The target was RecU, a Holliday junction resolvase from Staphylococcaceae.

Target sequence: MAVRNVNTSNRGKWLEDAITACNRMYSLKGVAQIDKIATPMKPKSRSGQVIGAKYTEKSTVDFVGTLKGGRSIAFDTKQCKAPRMPLTNIKQHQIDYLTKVHELGGEAFLLILFTTENELYKLDISQLNVLGKELTRQSIPLQWFRDNLEPIRSGNGVIYDYLEGLVD

Its site was a mostly helical surface bordered by strands and loops, and the binder was a nanobody.

Starting design: QVQLQESGGGLVQAGGSLRLSCAASGSIHGFILIGWYRQAPGKEREFVAGINGDGRTKYADSVKGRFTISRDNDTVYLQMNSLKPEDTAVYYCAAVEYPRGGGGRDELYWGQGTQVTVSS

The two are predicted to dock like this:
């Protein structure tokens, strides 16, 4: 199956782009080294010639890195147009990976942008696992985020200061 | 290699307006976010405003409602209204490009900066 062009890959990606910029600022400031993990691709061929590539599914998460002091960090980014985050949008292998990082003493979470309301939240994997056991629904409403978490703001030289409280 | 050139800085009285421009040279294809940062003397460089290829924008809380970022072809503008002395800083245009393979390359490009001074 052919990989779609840049337009398709860029849709709904504001958050990833903004986080990439934040990560470069964090690196320049000596706070963290966090890199985006490339989506694996495999070649598409016709008559023995490579004519394109197609994306395969990642076995990990979008971003991994190291905080000042050596502690590992791993997270995914999600964008929600509706005022709820569907639990089905989080794949089990992502949950398993993040849970393992947390168990090993690392920082593991989701960054969730509610695009209509323009509110960004950090949801730790431990909180997600508790919510998954307690909720009878297939989604977490925006109101839960507002009641239980602080929205991530710009600050300390970055667009979204999502490392606030994790580093000095 | 992309080069960014800012213009439009200057001296203005409080309550006044300025419009900054950032022209990009070279290939702008592959840029996913272009924006403005500022640095006041003795302070860290801080984010001001950004715009992506789809036209979505983000503003720092300190400038929201007063500043407007826009894009026309390869030029990004920052309209600054209701300026305050606290807005005095060197303003930098910045652009984010997708990471290239092989590591080690800086993905955030900076212009040279333009001075904005707001007198009381």
């Amino acid at each position: 199956m052919a990989v779609r062009n840049v337009n398709t890959s860029n849709r709904g990606k504001w958050l990833e782009d903004a986080i990439t910029a934040c990560n470069r600022m964090y690196s320049l400031k000596g706070v963290a080294q966090i890199d985006k993990i490339a989506t694996p691709m495999k070649p598409k061929s016709r008559s023995g010639q490579v004519i394109g590539a197609k994306y395969t599914e990642k076995s990990t998460v979008d971003f991994v890195g190291t905080l000042k002091g050596g502690r590992s960090i791993a997270f995914d980014t999600k964008q929600c147009k509706a005022p709820r985050m569907p639990l089905t949008n989080i794949k089990q292998h992502q949950i398993d990976y993040l849970t393992k990082v947390h168990e090993l003493g690392g920082e593991a979470f989701l960054l969730i942008l509610f695009t209509t309301e323009n509110e960004l939240y950090k949801l730790d994997i431990s909180q997600l696992n508790v919510l998954g056991k307690e909720l009878t629904r297939q989604s977490i409403p925006l109101q839960w985020f507002r009641d239980n978490l602080e929205p991530i703001r710009s600050g300390n030289g970055v667009i979204y200061d999502y490392l606030e409280g994790l580093v000095d | 290699q992309v080069q960014l050139q800012e213009s439009g800085g200057g001296l203005v009285q409080a309550g006044g307006s300025l419009r900054l421009s950032c022209a990009a040279s070279g290939s702008i294809h592959g840029f996913i976010l272009i924006g403005w940062y500022r640095q006041a003397p003795g302070k860290e460089r801080e984010f001001v405003a950004g715009i992506n290829g789809d036209g979505r924008t983000k503003y720092a809380d300190s400038v929201k409602g007063r500043f407007t970022i826009s894009r026309d072809n390869d030029t990004v503008y920052l309209q600054m209204n209701s300026l305050k002395p606290e807005d005095t800083a060197v303003y930098y245009c910045a652009a984010v490009e997708y990471p290239r393979g092989g590591g080690g390359r800086d993905e955030l490009y900076w212009g040279q900066g333009t001075q904005v001074t707001v007198s009381s």

Residues are numbered sequentially along each chain, not by an antibody scheme. The binder's CDR1 and CDR2 covered the target's Trp14, CDR3 reached Arg24, and the framework lay against Met25 and Ile159. All structures and binding effects were computed, and none was measured. Each step edited the template, the best design up to that point.

The first step combined the binder edits Asn52→Lys in CDR2 and Pro99→Lys in CDR3. Asn52 had rested on the target's Trp14, while Pro99 had no lasting contact. With both made, predicted binding fell sharply, and they were dropped. The variant could not be placed reliably. A charge beside Trp14 or a looser CDR3 could have been responsible.

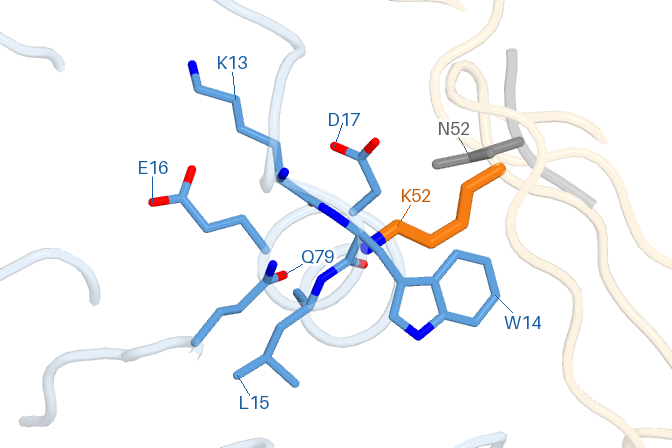
Asn52→Lys, overlaid on the earlier pose near Trp14 and Asp17, with the old side chain gray, the new one orange and target residues blue. Each close-up shows one of several predicted models, with close polar atoms joined by dashes; only those that persist from model to model count as bonds in the text.

Asp54→Phe changed a CDR2 residue that grazed the target's Asn10. The model estimated that this diminished binding, so the template stood. The binding mode became uncertain, perhaps because a large hydrophobic ring suited this polar edge poorly.

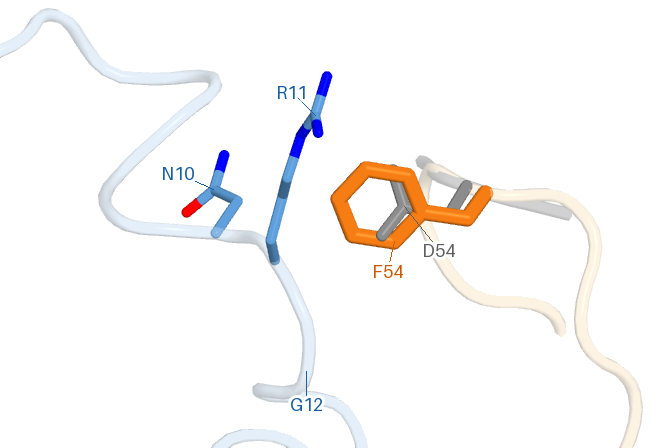
Asp54→Phe, overlaid on the earlier pose near the target's Asn10, Arg11 and Gly12.

Asp106→Val replaced a CDR3 residue with no consistent target contact. With it present, the predicted hold tightened, and the variant became the template. The binder shifted, and Val106 packed against the target's Thr20 while its backbone hydrogen-bonded to Arg24. Valine probably covered the threonine's methyl group without the cost of stripping water from a carboxylate.

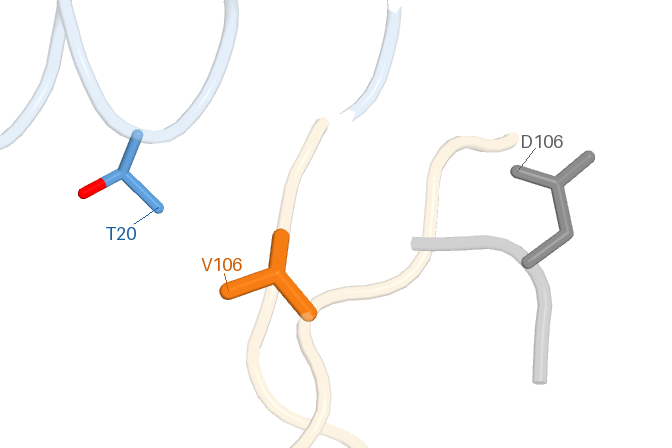
Asp106→Val beside the target's Thr20, with the old binder overlaid on the new pose.

Asn52→Phe put a ring in place of the small amide lying on the target's Trp14. Predicted binding went down, and the edit was discarded. Phe52 reached Trp14 and Ala18, but the binder moved and its Leu33 and Lys58 both lost Trp14. The ring seemingly displaced its neighbours, and new framework contacts with the target's Met25 and Ser154 did not compensate.

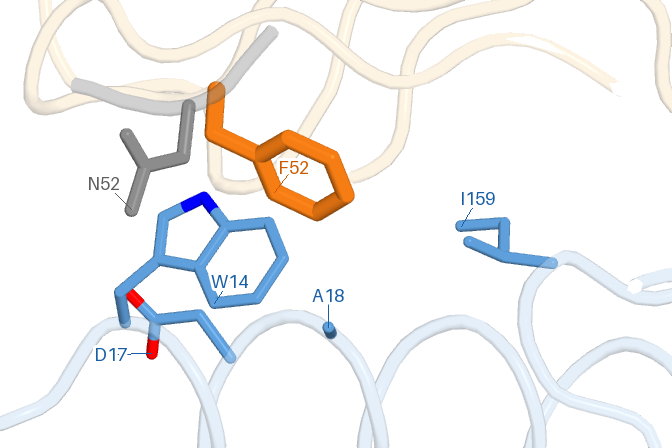
Asn52→Phe among the target's Trp14, Asp17, Ala18 and Ile159.

Val96→Leu lengthened a CDR3 side chain that only brushed the target's Ala21. The model estimated a boost in binding, and the edit was kept. Leu96 packed on Asp17 and Thr20, and the binder's Tyr98 gained a hydrogen bond to Asp17. The extra reach may have improved the fit along the helix.

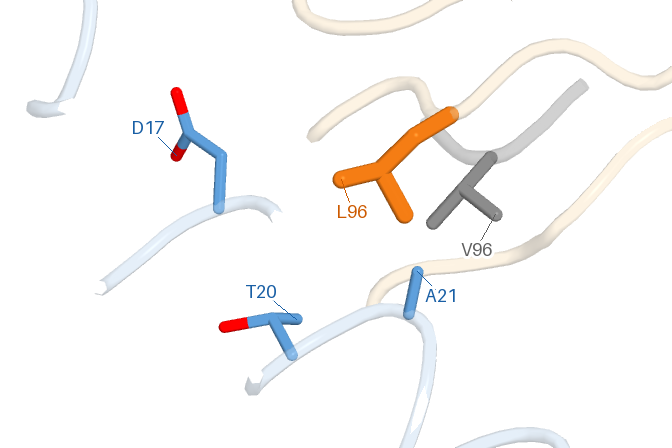
Val96→Leu beside the target's Asp17, Thr20 and Ala21.

Lys58→Arg in CDR2 came with Tyr98→Arg in CDR3. Lys58 had lain against the target's Trp14, Ile159 and Tyr160, and Tyr98 had hydrogen-bonded to Asp17. Together they loosened the predicted hold greatly, and neither was retained. No dependable pose emerged. Arginine's broad head may have fitted badly among the hydrophobic residues, or the tyrosine may have been missed.

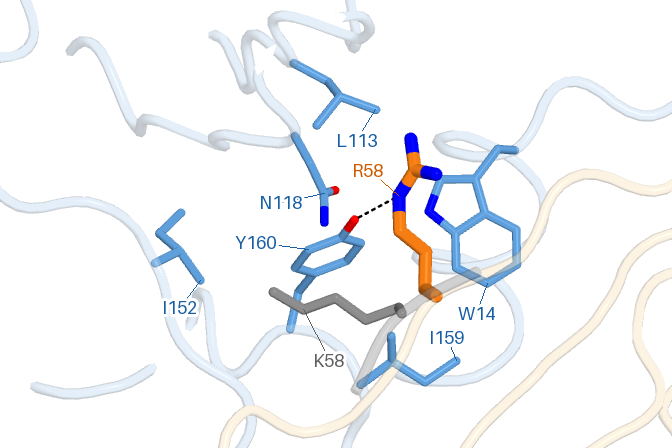
Lys58→Arg near the target's Trp14, Ile159 and Tyr160.

Gly30→Arg in CDR1 was paired with Asp54→Ser. Gly30 had skimmed the target's Arg11, and Asp54 now made no regular contact. Predicted binding stayed about level, as did the template. Neither new side chain engaged the target, suggesting that both faced solvent.

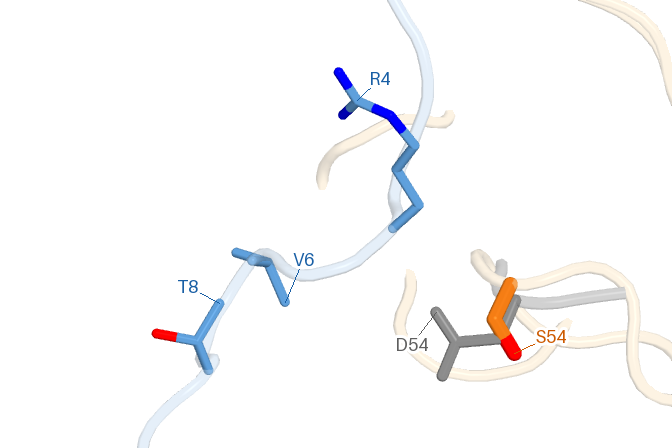
Asp54→Ser near the target's Arg4, Val6 and Thr8.

Arg56→Tyr altered a CDR2 residue that packed on the target's Trp14 and Thr115 and hydrogen-bonded to the Thr115 backbone. The model estimated stronger binding, and this became the template. Tyr56 preserved those interactions and added a hydrogen bond to Asn118. A ring with a polar tip plausibly suited this mixed surface, enough to outweigh contacts lost at the target's Val158, Asp17 and Asp35.

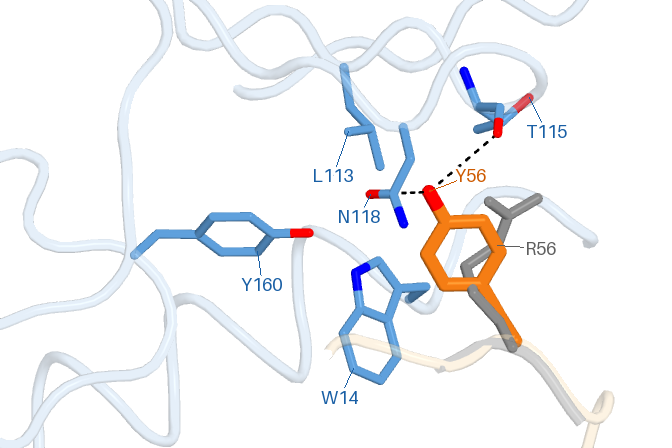
Arg56→Tyr among the target's Trp14, Leu113, Thr115, Asn118 and Tyr160.

Gly104→Thr added a side chain at a CDR3 position that stood clear of the target. The predicted hold was much the same, and the edit was left out. Thr104 found no partner either, which probably explained the indifference.

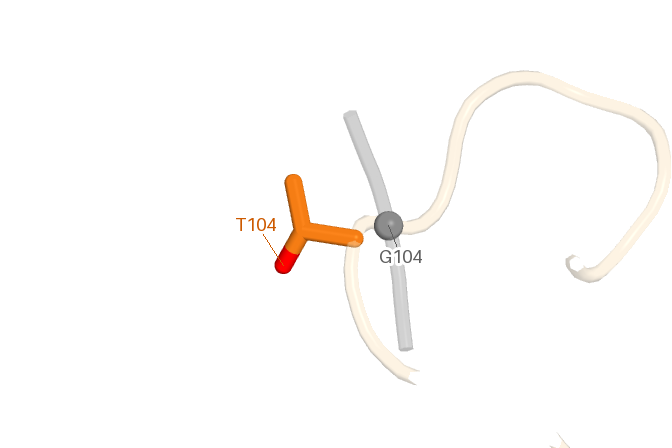
Gly104→Thr, with no target residue near enough to draw.

Ile51→Leu reshaped a CDR2 residue in marginal contact with the target's Trp14. Predicted binding stayed put, so Ile51 remained. Leucine touched Trp14 just as lightly, and the binder's Tyr56 lost its hydrogen bond to Thr115 at no evident cost.

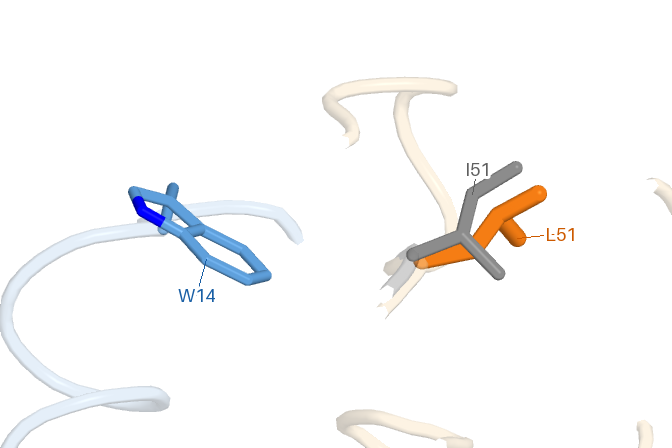
Ile51→Leu beside the target's Trp14.

Tyr56→Val was combined with Leu108→Tyr in CDR3. Tyr56 had linked the target's Trp14, Thr115 and Asn118, while Leu108 sat on Met25. The model estimated little net change, and the template was unaltered. Val56 kept only Trp14, whereas Tyr108 spread over Ala21, Arg24 and Met25 and hydrogen-bonded to the Ala21 backbone. A loss at one position may have cancelled a gain at the other.

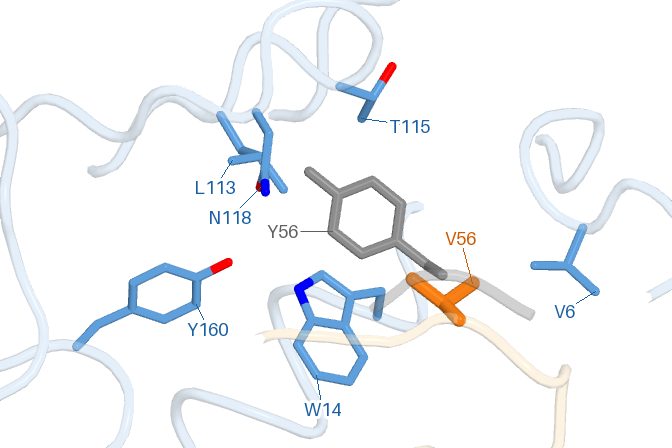
Tyr56→Val near the target's Trp14, Thr115 and Asn118.

Gly53→Ser in CDR2 accompanied Leu96→Thr. Gly53 had no steady partner, and Leu96 had covered the target's Thr20 and Ala21. With both present, the predicted hold tightened, and both were carried forward. The binder repositioned, leaving Ser53 just touching Lys13 and Asp17, and Thr96 on Ala21. Its Asn52 gained a hydrogen bond to Asp17 and Tyr37 settled on Met25, although the Glu44 salt bridge to the target's Lys29 and the Tyr56 bond to Thr115 were lost. The benefit may have come from the new seating, and could not be assigned to either edit.

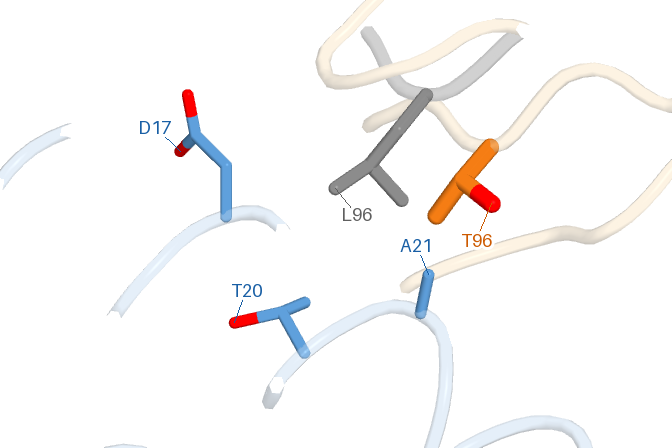
Leu96→Thr beside the target's Asp17, Thr20 and Ala21.

Ser53→Arg extended the residue lightly touching the target's Lys13 and Asp17. Predicted binding hardly moved, and serine stayed. Arg53 packed on Gly12 and formed a salt bridge with Asp17, but ordering and desolvating a long side chain may have consumed the gain.

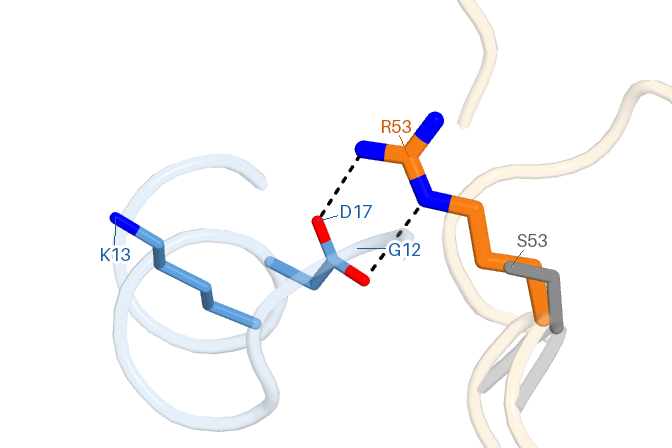
Ser53→Arg near the target's Gly12, Lys13 and Asp17.

Ile32→Arg in CDR1 was made with Leu108→Ile. Ile32 had leaned on the target's Asp17, and Leu108 on Met25 and Leu28. The model estimated improved binding, and the pair entered the template. Arg32 formed a salt bridge with Asp17, which the binder's Asn52 released, and Ile108 packed on Arg24 and Met25. Tyr56 also recovered its hydrogen bond to Thr115. Replacing a hydrocarbon beside a carboxylate with a positive charge made chemical sense, but neither edit was tested alone.

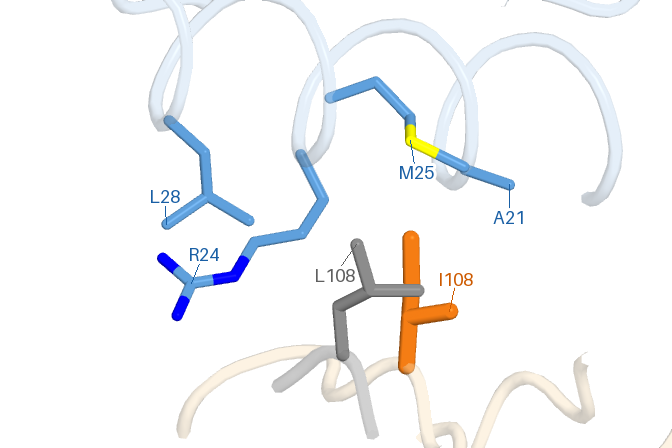
Leu108→Ile among the target's Ala21, Arg24, Met25 and Leu28.

Tyr56→Trp and Thr57→Lys changed adjacent CDR2 residues. Tyr56 had contacted the target's Trp14, Thr115 and Asn118, and the Thr57 backbone had hydrogen-bonded to Asn118. The predicted hold loosened, and the pair was set aside. Trp56 packed on Trp14 and Leu113, Lys57 scarcely reached Asn118, and the binder's Tyr37 left Met25. Losing the polar contacts along this edge probably contributed.

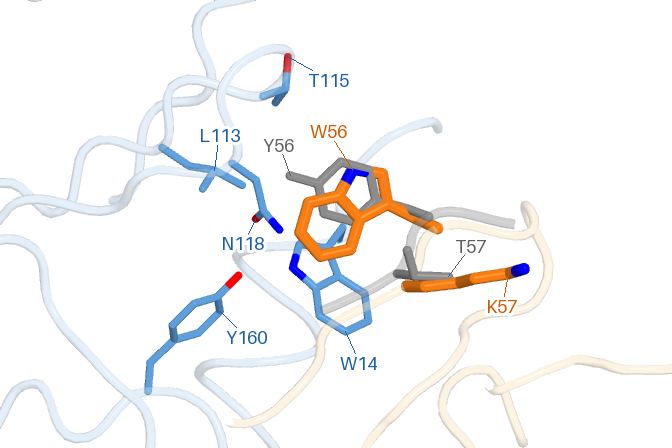
Tyr56→Trp and Thr57→Lys near the target's Trp14, Leu113, Thr115 and Asn118.

Asn52→Val and Lys58→Trp replaced residues that both lay on the target's Trp14, with Lys58 also meeting Tyr160. Predicted binding dropped steeply, and the template stood. The model found no convincing placement. Branching or added bulk may have crowded Trp14, though the two effects were not separable.

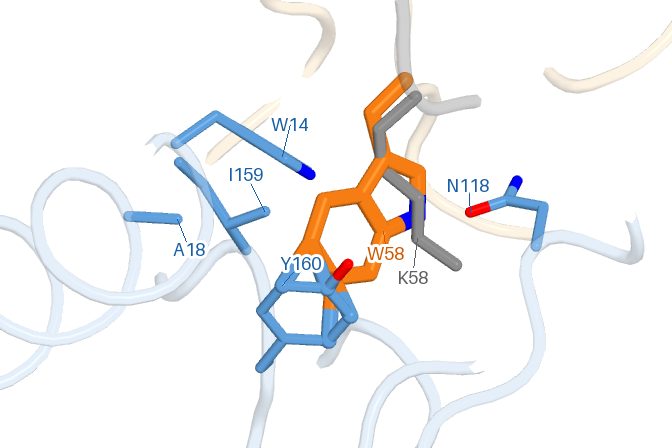
Lys58→Trp near the target's Trp14, Ile159 and Tyr160.

Asp54→Gly removed a side chain that lightly touched the target's Asn10. The model estimated essentially unchanged binding, and the edit was not adopted. Gly54 only grazed Asn7, consistent with a peripheral position that tolerated small residues.

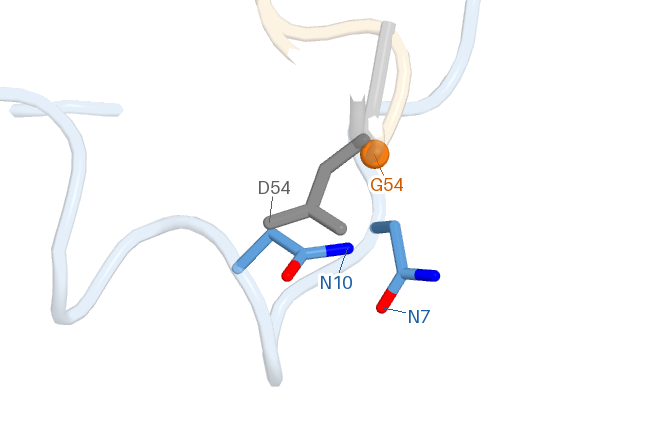
Asp54→Gly near the target's Asn7 and Asn10.

The best design overall carried Ile32→Arg, Gly53→Ser, Arg56→Tyr, Val96→Thr, Asp106→Val and Leu108→Ile. It was predicted to bind far better than the start, with a confidently modelled interface.

Final design: QVQLQESGGGLVQAGGSLRLSCAASGSIHGFRLIGWYRQAPGKEREFVAGINSDGYTKYADSVKGRFTISRDNDTVYLQMNSLKPEDTAVYYCAATEYPRGGGGRVEIYWGQGTQVTVSS

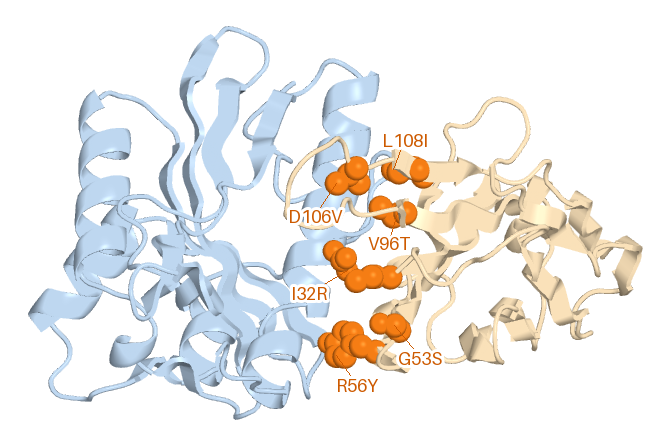
The final complex, with the target pale blue, the binder pale orange and side chains that differ from the start as orange spheres.

The predictions favored enclosing the target's Trp14 with the binder's Leu33, Asn52, Tyr56 and Lys58. At position 56 they favored a ring with a polar tip, able to reach Thr115 and Asn118 beside the backbone hydrogen bond from Thr57. The target's Asp17 was met by Arg32 and Tyr98, though a salt bridge from position 53 had brought no benefit.

Farther along the helix, the predictions favored compact side chains in the binder: valine at 106 on Thr20, threonine at 96 when paired with Ser53, and isoleucine at 108 on Arg24 and Met25 when paired with Arg32. The binder's Glu107 paired with Arg24, while its framework supplied Tyr37 and Trp110 against Met25, Phe47 against Ile159 and Asp61 opposite Arg153.

The predictions argued against a bulky ring at binder positions 52 and 54. Every variant that replaced Asn52 or Lys58 fared worse, although Lys58 was only changed alongside another edit. The substitutions tried at positions 30, 51 and 104, all largely clear of the target, offered no predicted gain.